# A nanobody against a Bradyrhizobium DUF1963 protein

The target is a DUF1963 domain-containing protein from Bradyrhizobium.

Target sequence: MTPLMERLLERLQTGWRPKADEIDMRFPQRAMARWEFWPSRHASRPHMLIAGWPVDDDGAWPQFTEQVLWIDEDLEWALCEDGFWWL

Starting nanobody, numbered sequentially like the target: EVQLVESGGGLVQAGDSLRLSCTASGRTFSILPMAWFRQAPGKEREFVSVINGALGSTDYADSVRGRFSISADSAKNTVYLQMNSLKPEDTAVYYCAVSNILILDGLNGPSSFRHWGQGTQVTVSS

Computed backbone of the complex, before any changes:
Amino acid sequence: MTPLMERLLERLQTGWRPKADEIDMRFPQRAMARWEFWPSRHASRPHMLIAGWPVDDDGAWPQFTEQVLWIDEDLEWALCEDGFWWL
Amino acid sequence: EVQLVESGGGLVQAGDSLRLSCTASGRTFSILPMAWFRQAPGKEREFVSVINGALGSTDYADSVRGRFSISADSAKNTVYLQMNSLKPEDTAVYYCAVSNILILDGLNGPSSFRHWGQGTQVTVSS
């Protein structure tokens, strides 16, 4: 996890919630359609992923986020190790 | 709107067992970590245990490890705390809580949990 991700998590824990212009600074940002939660129950590293189709990706197969770190209460976005995902 | 309802508290003797339940209302809490905290009179709220049932991950405070067991029933949005070999120092109000943070490592501070139940009293007499 990068130092930027750590700082973002600390802000979220204070009750702060992002607006689009507050997140677009130096984080990778993508949007995902037709997504679902995908639990990875690996014995040594259980973690949550999101599987779906990134917007503007017309591929036949779904893509996976990296590990989900924080999920929005209204399921409108997620913070993952590979960046911010609009859902 | 999210509500957490604890139940199962009571008065027991040292060495007894007790099982607490916490049921979450609202959608999609089956994927979020749920935790138990406790607060004894005159003390700060302290971490007891946390589970993410979708991932099968658990953690415990050292003071309860081996005596308490946390489990989940995702179909019922319910988390249980089985408390065995109870001691007078386990006397406290036990609170259920939910976090939006999906990594359990270090997820033991009250500030990491946004939704809390009303608490259920556990009293362990000598």
């Amino acid at each position: 996890m990068t130092p930027l991700m750590e700082r973002l998590l600390e802000r979220l824990q204070t009750g702060w919630r992002p607006k689009a212009d507050e997140i677009d600074m130096r984080f990778p940002q993508r949007a995902m359609a037709r997504w679902e939660f995908w639990p990875s129950r690996h014995a040594s590293r259980p973690h949550m992923l999101i599987a779906g189709w990134p917007v503007d990706d017309d591929g036949a197969w779904p893509q996976f986020t990296e590990q989900v770190l924080w999920i929005d209460e209204d399921l409108e976005w997620a913070l993952c190790e590979d960046g911010f995902w609009w859902l | 709107e999210v509500q957490l309802v604890e139940s199962g508290g009571g008065l027991v003797q040292a060495g007894d067992s007790l099982r607490l339940s916490c049921t979450a209302s609202g959608r999609t809490f089956s994927i979020l970590p749920m935790a138990w905290f406790r607060q004894a009179p005159g003390k700060e709220r302290e971490f007891v245990s946390v589970i993410n049932g979708a991932l099968g991950s658990t953690d415990y405070a050292d003071s309860v490890r081996g005596r308490f067991s946390i489990s989940a029933d995702s179909a019922k949005n319910t988390v249980y705390l089985q408390m065995n070999s109870l001691k007078p120092e386990d006397t406290a109000v036990y609170y259920c809580a939910v976090s939006n943070i999906l990594i359990l490592d270090g997820l033991n501070g009250p500030s990491s949990f946004r939704h809390w139940g009303q608490g259920t009293q556990v009293t362990v007499s000598s």

Every structure here, and every rise, fall or standstill in binding, is a computed estimate rather than a measurement.

## The CDR2 tip and the other loop contacts

The first step changes the binder's L to H at position 55 and I to F at position 101. L55, in CDR2, rests against the target's P39, P46, H47 and M48, while I101, in CDR3, meets the target's Q13 and W70. With these substitutions, the binder is predicted to end up binding worse, and the starting design stays. The variant has no reliable placement on the target. Flat rings may fit poorly where branched aliphatic side chains sat, though either substitution could be responsible.

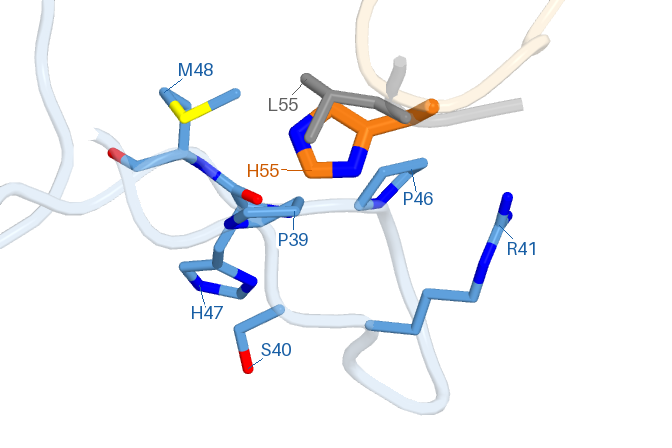
L to H at binder position 55 beside the target's P39, P46, H47 and M48, with the old side chain gray, the new one orange and target residues blue. In every panel, a dashed line is a polar contact in that particular model; the description keeps to bonds found in a majority of the models.

The second step changes L to D at position 55 and I to G at position 103, a CDR3 residue lying against the target's Q67 and L69. Taken as a pair, these appear to disfavor predicted binding and are dropped. No dependable complex emerges. Plausibly, aspartate is costly to bury among prolines and methionine, while glycine leaves the target's L69 uncovered.

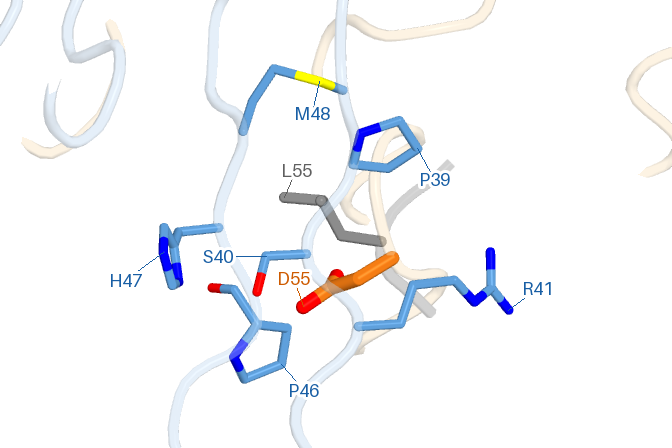
L to D at binder position 55, laid onto the earlier design's pose, near the target's P39, P46, H47 and M48.

Next come A to W at position 54 and N to L at position 100. The binder's A54 makes a backbone hydrogen bond to the target's R41. Its N100 lies against the target's W70 and hydrogen-bonds to the backbone of I71 through both main chain and side chain. This variant gives a predicted loss of affinity and is set aside. Its position on the target is uncertain. Tryptophan may crowd the CDR2 tip, or leucine may be the wrong shape beside the target's W70.

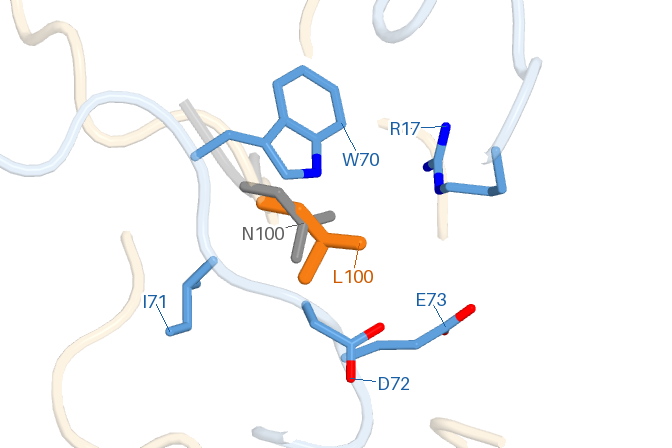
N to L at binder position 100, near the target's W70, I71 and E73.

The fourth step changes R to L at position 27, in CDR1, and H to Y at position 115, in CDR3. The old residues only graze the target's D74 and E73, respectively. The new sequence is predicted to bind about as tightly as before and is not retained. The binder's Y115 leans on and hydrogen-bonds to the target's E73, while L27 makes no consistent contact. These peripheral changes may be minor, or may cancel.

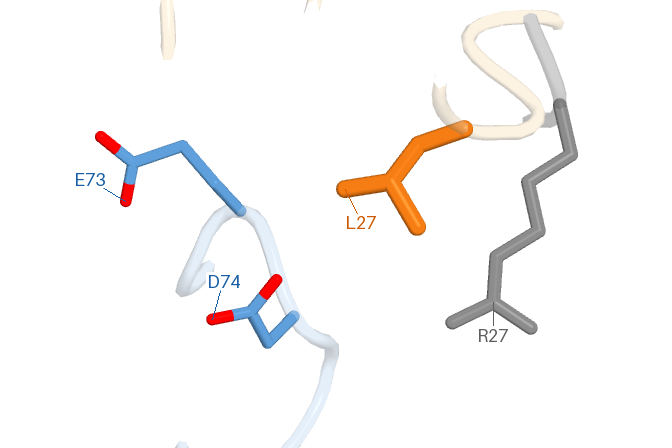
R to L at binder position 27, near the target's E73 and D74.

The fifth step changes L to A at position 55, against the target's proline-flanked patch, and G to P at position 56, which has no lasting target contact. The computed verdict on binding is a loss, and both are discarded. The binding geometry becomes uncertain. Alanine probably covers too little of the patch, and proline may restrict a loop conformation that glycine allows.

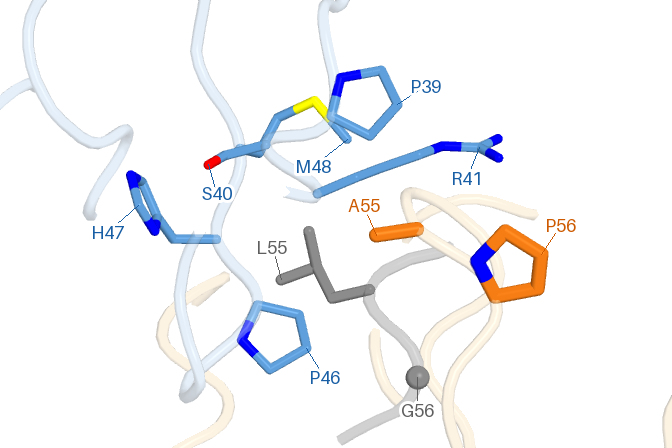
L to A at binder position 55 and G to P at position 56, near the target's P39, P46, H47 and M48.

The sixth step pairs L to M at the same position 55 with R to K at position 114, where the binder's CDR3 arginine sits near the like charge of the target's R17. The binder is expected to end up binding worse, so the starting design stands. No trustworthy arrangement is found. Lysine keeps the potentially repulsive charge, and methionine, although hydrophobic, may not reproduce the fit of branched leucine.

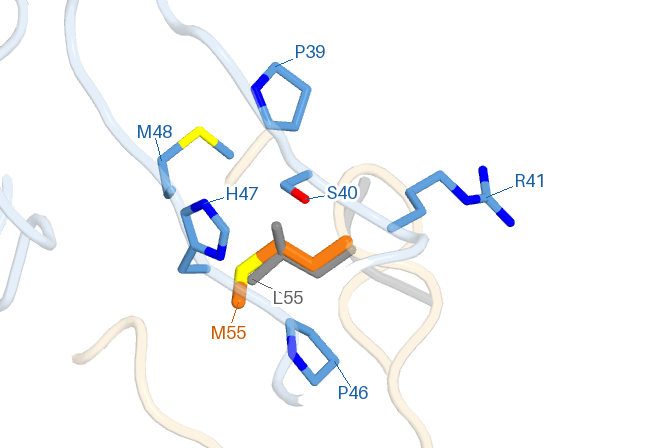
L to M at binder position 55, near the target's P39, P46, H47 and M48.

The seventh step combines L to Y at position 55 with L to T at position 102. Like L55, the binder's L102 touches the target's M48. It also meets the target's V68 and I71 and forms a backbone-to-backbone hydrogen bond with L69. Together, the substitutions appear to weaken predicted binding and are not kept. The variant cannot be placed with confidence. Tyrosine may be too bulky for its site, and threonine too small and polar for its hydrophobic surroundings.

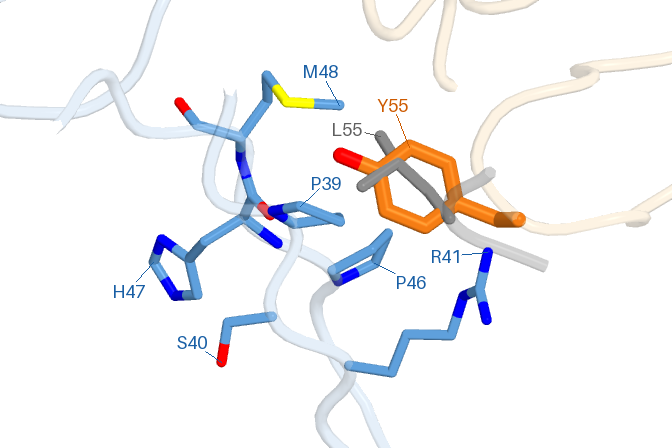
L to Y at binder position 55, near the target's P39, P46, H47 and M48.

## The surface around the target's W70, R17 and Q13

The eighth step changes N to M at position 100, beside the target's W70 and I71, and R to I at position 114, near the target's R17. This variant yields a predicted gain in affinity and becomes the best design so far. The binder's M100 gives up the side-chain hydrogen bond but keeps the backbone one to the target's I71, and lies against W70 and E73. The binder's I114 brushes the target's R17 and W70, and its H115 now rests on E73. Relief of charge repulsion and hydrophobic cover for the tryptophan are both plausible reasons. Leucine at 100 belonged to a predicted loss, so methionine's flexibility may matter, although the accompanying substitutions differ.

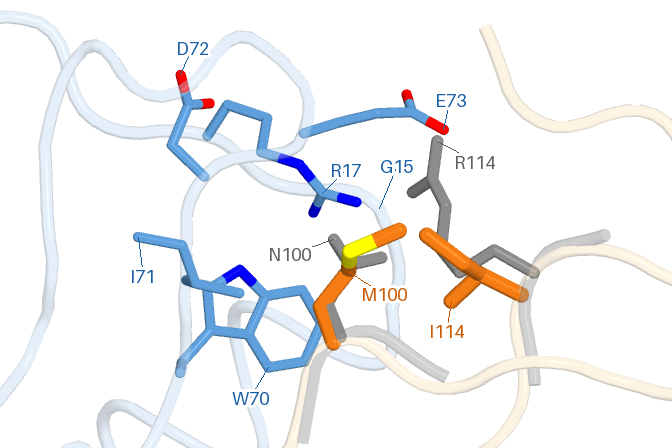
N to M at binder position 100 and R to I at position 114, near the target's R17, W70, I71 and E73.

From this design, the ninth step changes A to N at position 54, whose backbone bonds to the target's R41, and S to R at position 111, a CDR3 residue that skims the target's Q13. The resulting sequence is predicted to bind more loosely and is dropped. The binder's N54 keeps the bond and reaches the target's M48, while R111 still only skims Q13. However, the binder's I31 loses contact with the target's M48, and its S112 loses a hydrogen bond to Q13. The larger side chains may unsettle their neighbors.

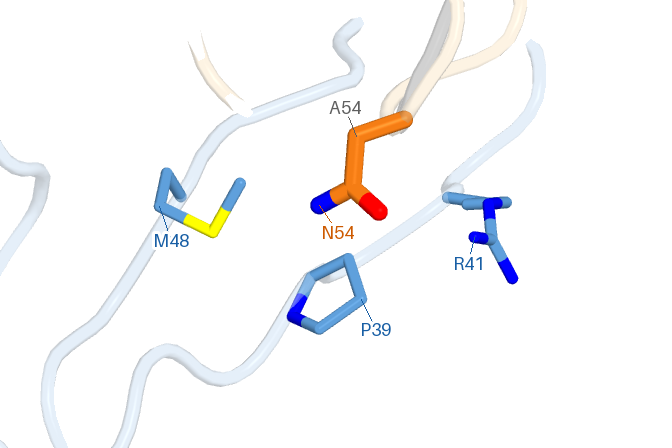
A to N at binder position 54, near the target's P39, R41 and M48.

The tenth step changes T to V at position 28, a CDR1 residue without a regular target contact, and I to W at position 114, in light contact with the target's R17 and W70. The predicted effect on binding is a loss, and neither is carried forward. No reliable complex forms in the prediction. Since valine is close to threonine in size, crowding by the tryptophan is the likelier, though unproven, cause.

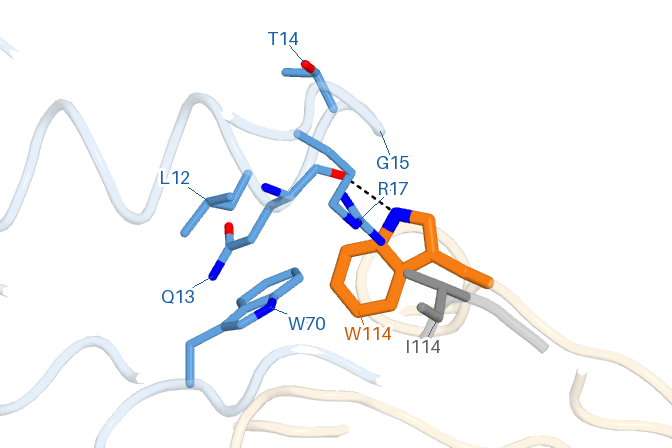
I to W at binder position 114, near the target's Q13, R17 and W70.

The eleventh step revisits L to M at position 55, on the target's P39 and P46 patch, with M to F at position 100, against the target's W70 and E73. The binder is predicted to end up binding far worse, and both are rejected. Its placement is unresolved. Methionine at 55 has now accompanied predicted losses in different backgrounds, and a rigid ring at 100 may add to the mismatch.

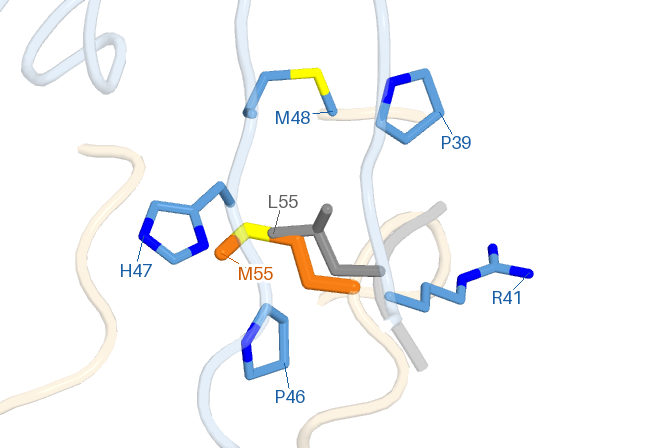
L to M at binder position 55, near the target's P39, P46, H47 and M48.

The twelfth step changes N to Q at position 52, in CDR2, and G to R at position 109, in CDR3. Neither old residue touches the target consistently. Jointly, these appear to favor predicted binding strongly, giving a new best design so far. The binder's Q52 just reaches the target's M48, and its R109 just reaches Q13, while a salt bridge between the binder's D105 and the target's R45 disappears. These contacts do not explain so large a gain.

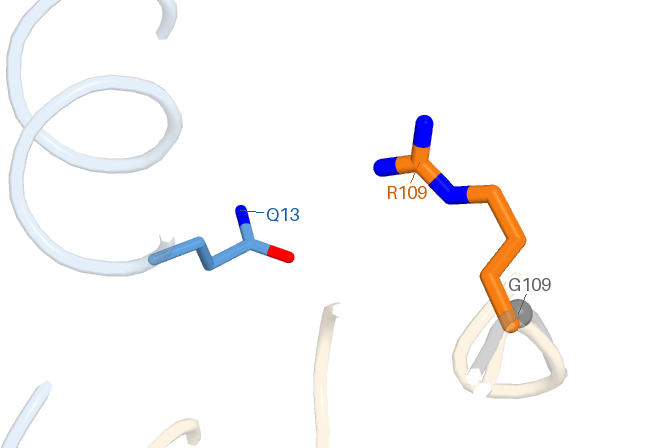
G to R at binder position 109, near the target's Q13.

## The target's strands and adjoining helix

The thirteenth step changes G to L at position 53, which grazes the target's R41, and I to L at position 103, against the target's Q67 and L69. The variant shows a predicted drop in affinity and is not retained. Both new residues keep the old contacts, and the binder's L104 gains one with the target's P46. The contacts leave the loss unexplained, although CDR2 may need glycine's backbone freedom.

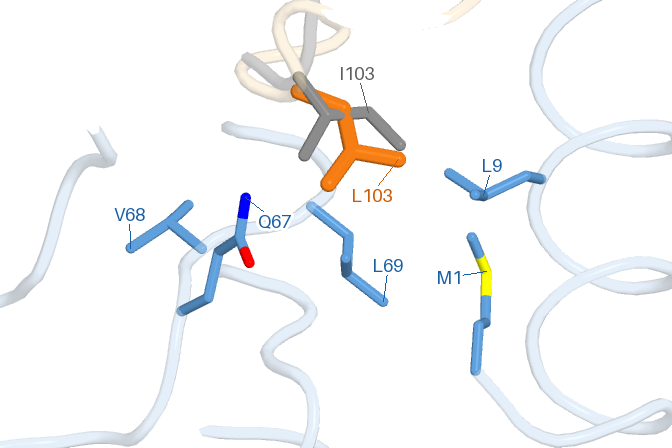
I to L at binder position 103, near the target's Q67, V68 and L69.

The fourteenth step changes L to Y at position 102, among the target's M48, V68 and I71, and H to R at position 115, which by now hydrogen-bonds to the target's E73. This sequence is predicted to bind far more loosely and is discarded. It has no convincing docked arrangement. Arginine could in principle pair with the glutamate, so suspicion falls more on tyrosine, which may overfill the site and disrupt backbone pairing with the target's L69.

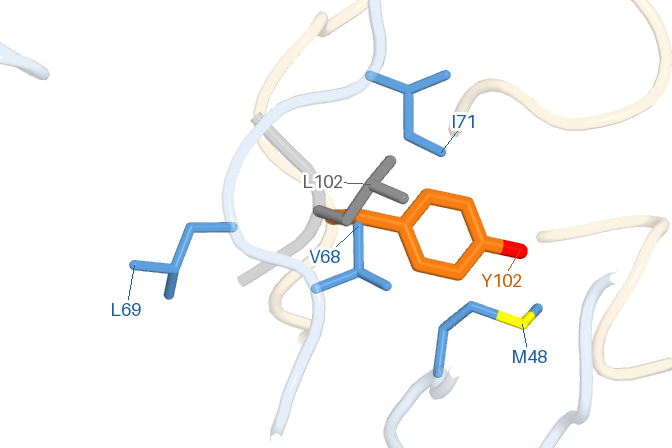
L to Y at binder position 102, near the target's M48, V68, L69 and I71.

The fifteenth step changes I to N at position 101, against the target's Q13 and W70, and S to N at position 111, at the fringe of Q13. The computed result is a large loss of binding, so the best design so far is unchanged. The binder's N101 retains only the target's W70, and N111 gains a backbone hydrogen bond to Q13. Meanwhile, the binder's I103 leaves the target's Q67, and S112 loses its bond to Q13. A polar amide at 101 probably covers the tryptophan poorly.

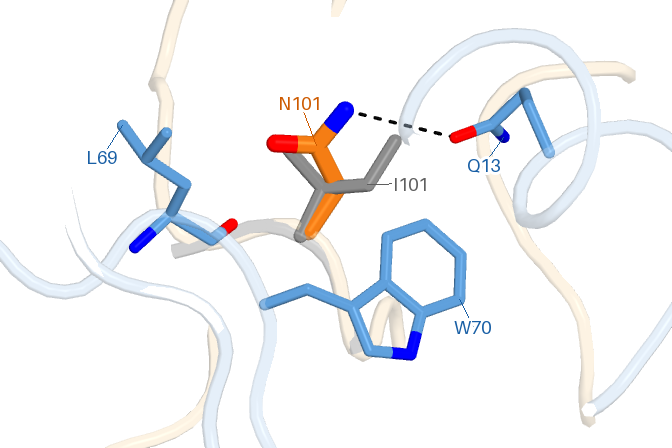
I to N at binder position 101, near the target's Q13, L69 and W70.

The sixteenth step changes L to R at position 32, in CDR1, and G to F at position 53. The old residues now touch the target's I71 and R41, respectively, only lightly. The binder is expected to end up binding far worse, and both are dropped. Its R32 has no persistent contact, and F53 merely brushes the target's R41. The binder's T28 settles against the target's L75, while S112 loses its bond to Q13. Charge may be unwelcome near the target's I71, and bulk at 53 again accompanies a predicted loss.

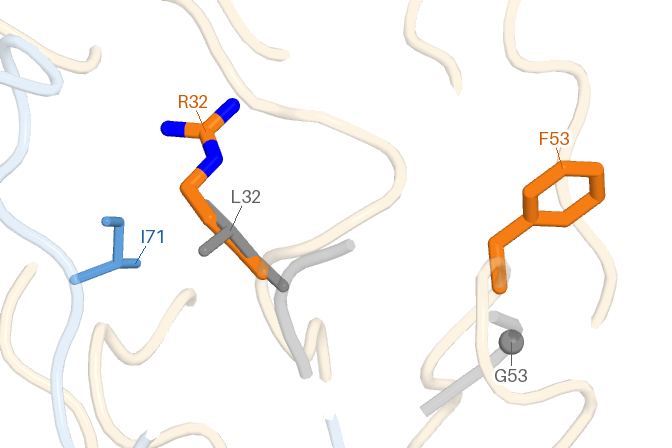
G to F at binder position 53 and L to R at position 32, with the target's I71.

The seventeenth step changes T to L at position 28, now just touching the target's L75, and I to L at position 101, against the target's Q13 and W70. Taken together, these appear to favor predicted binding and are kept. The binder's L28 lies against the target's F37 and L75, while L101 holds W70 and trades Q13 for L9 in the helix. The binder's L104 gains the target's P46. Better hydrophobic matching probably explains the gain, though neither substitution is isolated. The binder's S112 loses its bond to the target's Q13 here too, so that bond seems dispensable.

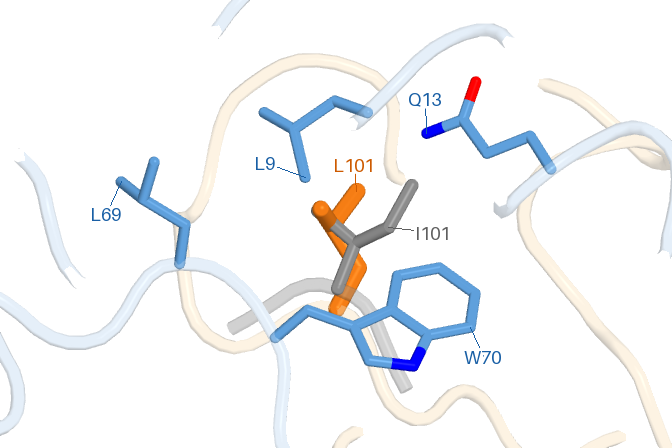
I to L at binder position 101, near the target's L9, Q13, L69 and W70.

## What the target asks of a binder

The best design overall carries L28, Q52, M100, L101, R109 and I114. It is predicted to bind far better than the start, with a confidently modelled interface.

Final sequence: EVQLVESGGGLVQAGDSLRLSCTASGRLFSILPMAWFRQAPGKEREFVSVIQGALGSTDYADSVRGRFSISADSAKNTVYLQMNSLKPEDTAVYYCAVSMLLILDGLNRPSSFIHWGQGTQVTVSS

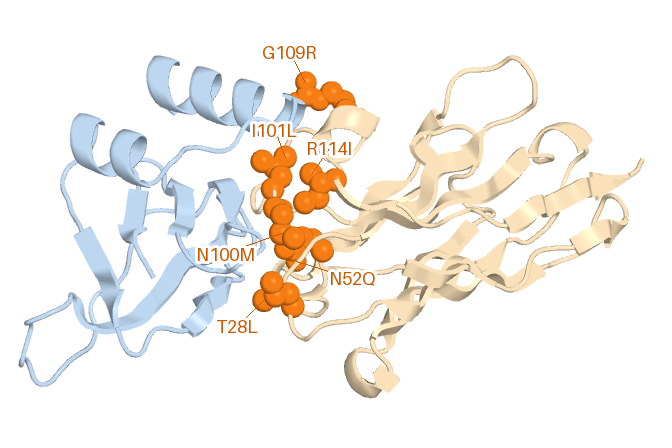
The whole final complex, with the target pale blue, the binder pale orange and side chains that differ from the start as orange spheres.

The predictions favor a largely aliphatic CDR3 anchored by backbone hydrogen bonds from the binder's M100 and L102 to the target's I71 and L69. Methionine at 100, leucine at 101 and isoleucine at 114 cover the target's W70. Leucine at 102 fits among the target's M48, V68 and I71, isoleucine at 103 meets Q67 and L69, leucine at 104 meets P46, and histidine at 115 bonds to E73.

In CDR2, they favor leucine at 55 against the target's P39, P46, H47 and M48, with small G53 and A54 bonding through their backbones to the target's R41. In CDR1, L28 and I31 cover the target's F37, L75 and M48. The binder's Q52 and R109 are favored as a pair, for reasons that remain unclear.

Because every step changes two residues, the cautions are inferences. The predictions argue against replacing the binder's L55 or L102, enlarging 53 or 54, putting aromatic rings at 100, 101 or 114, making 101 polar, and placing positive charge at 114 beside the target's R17.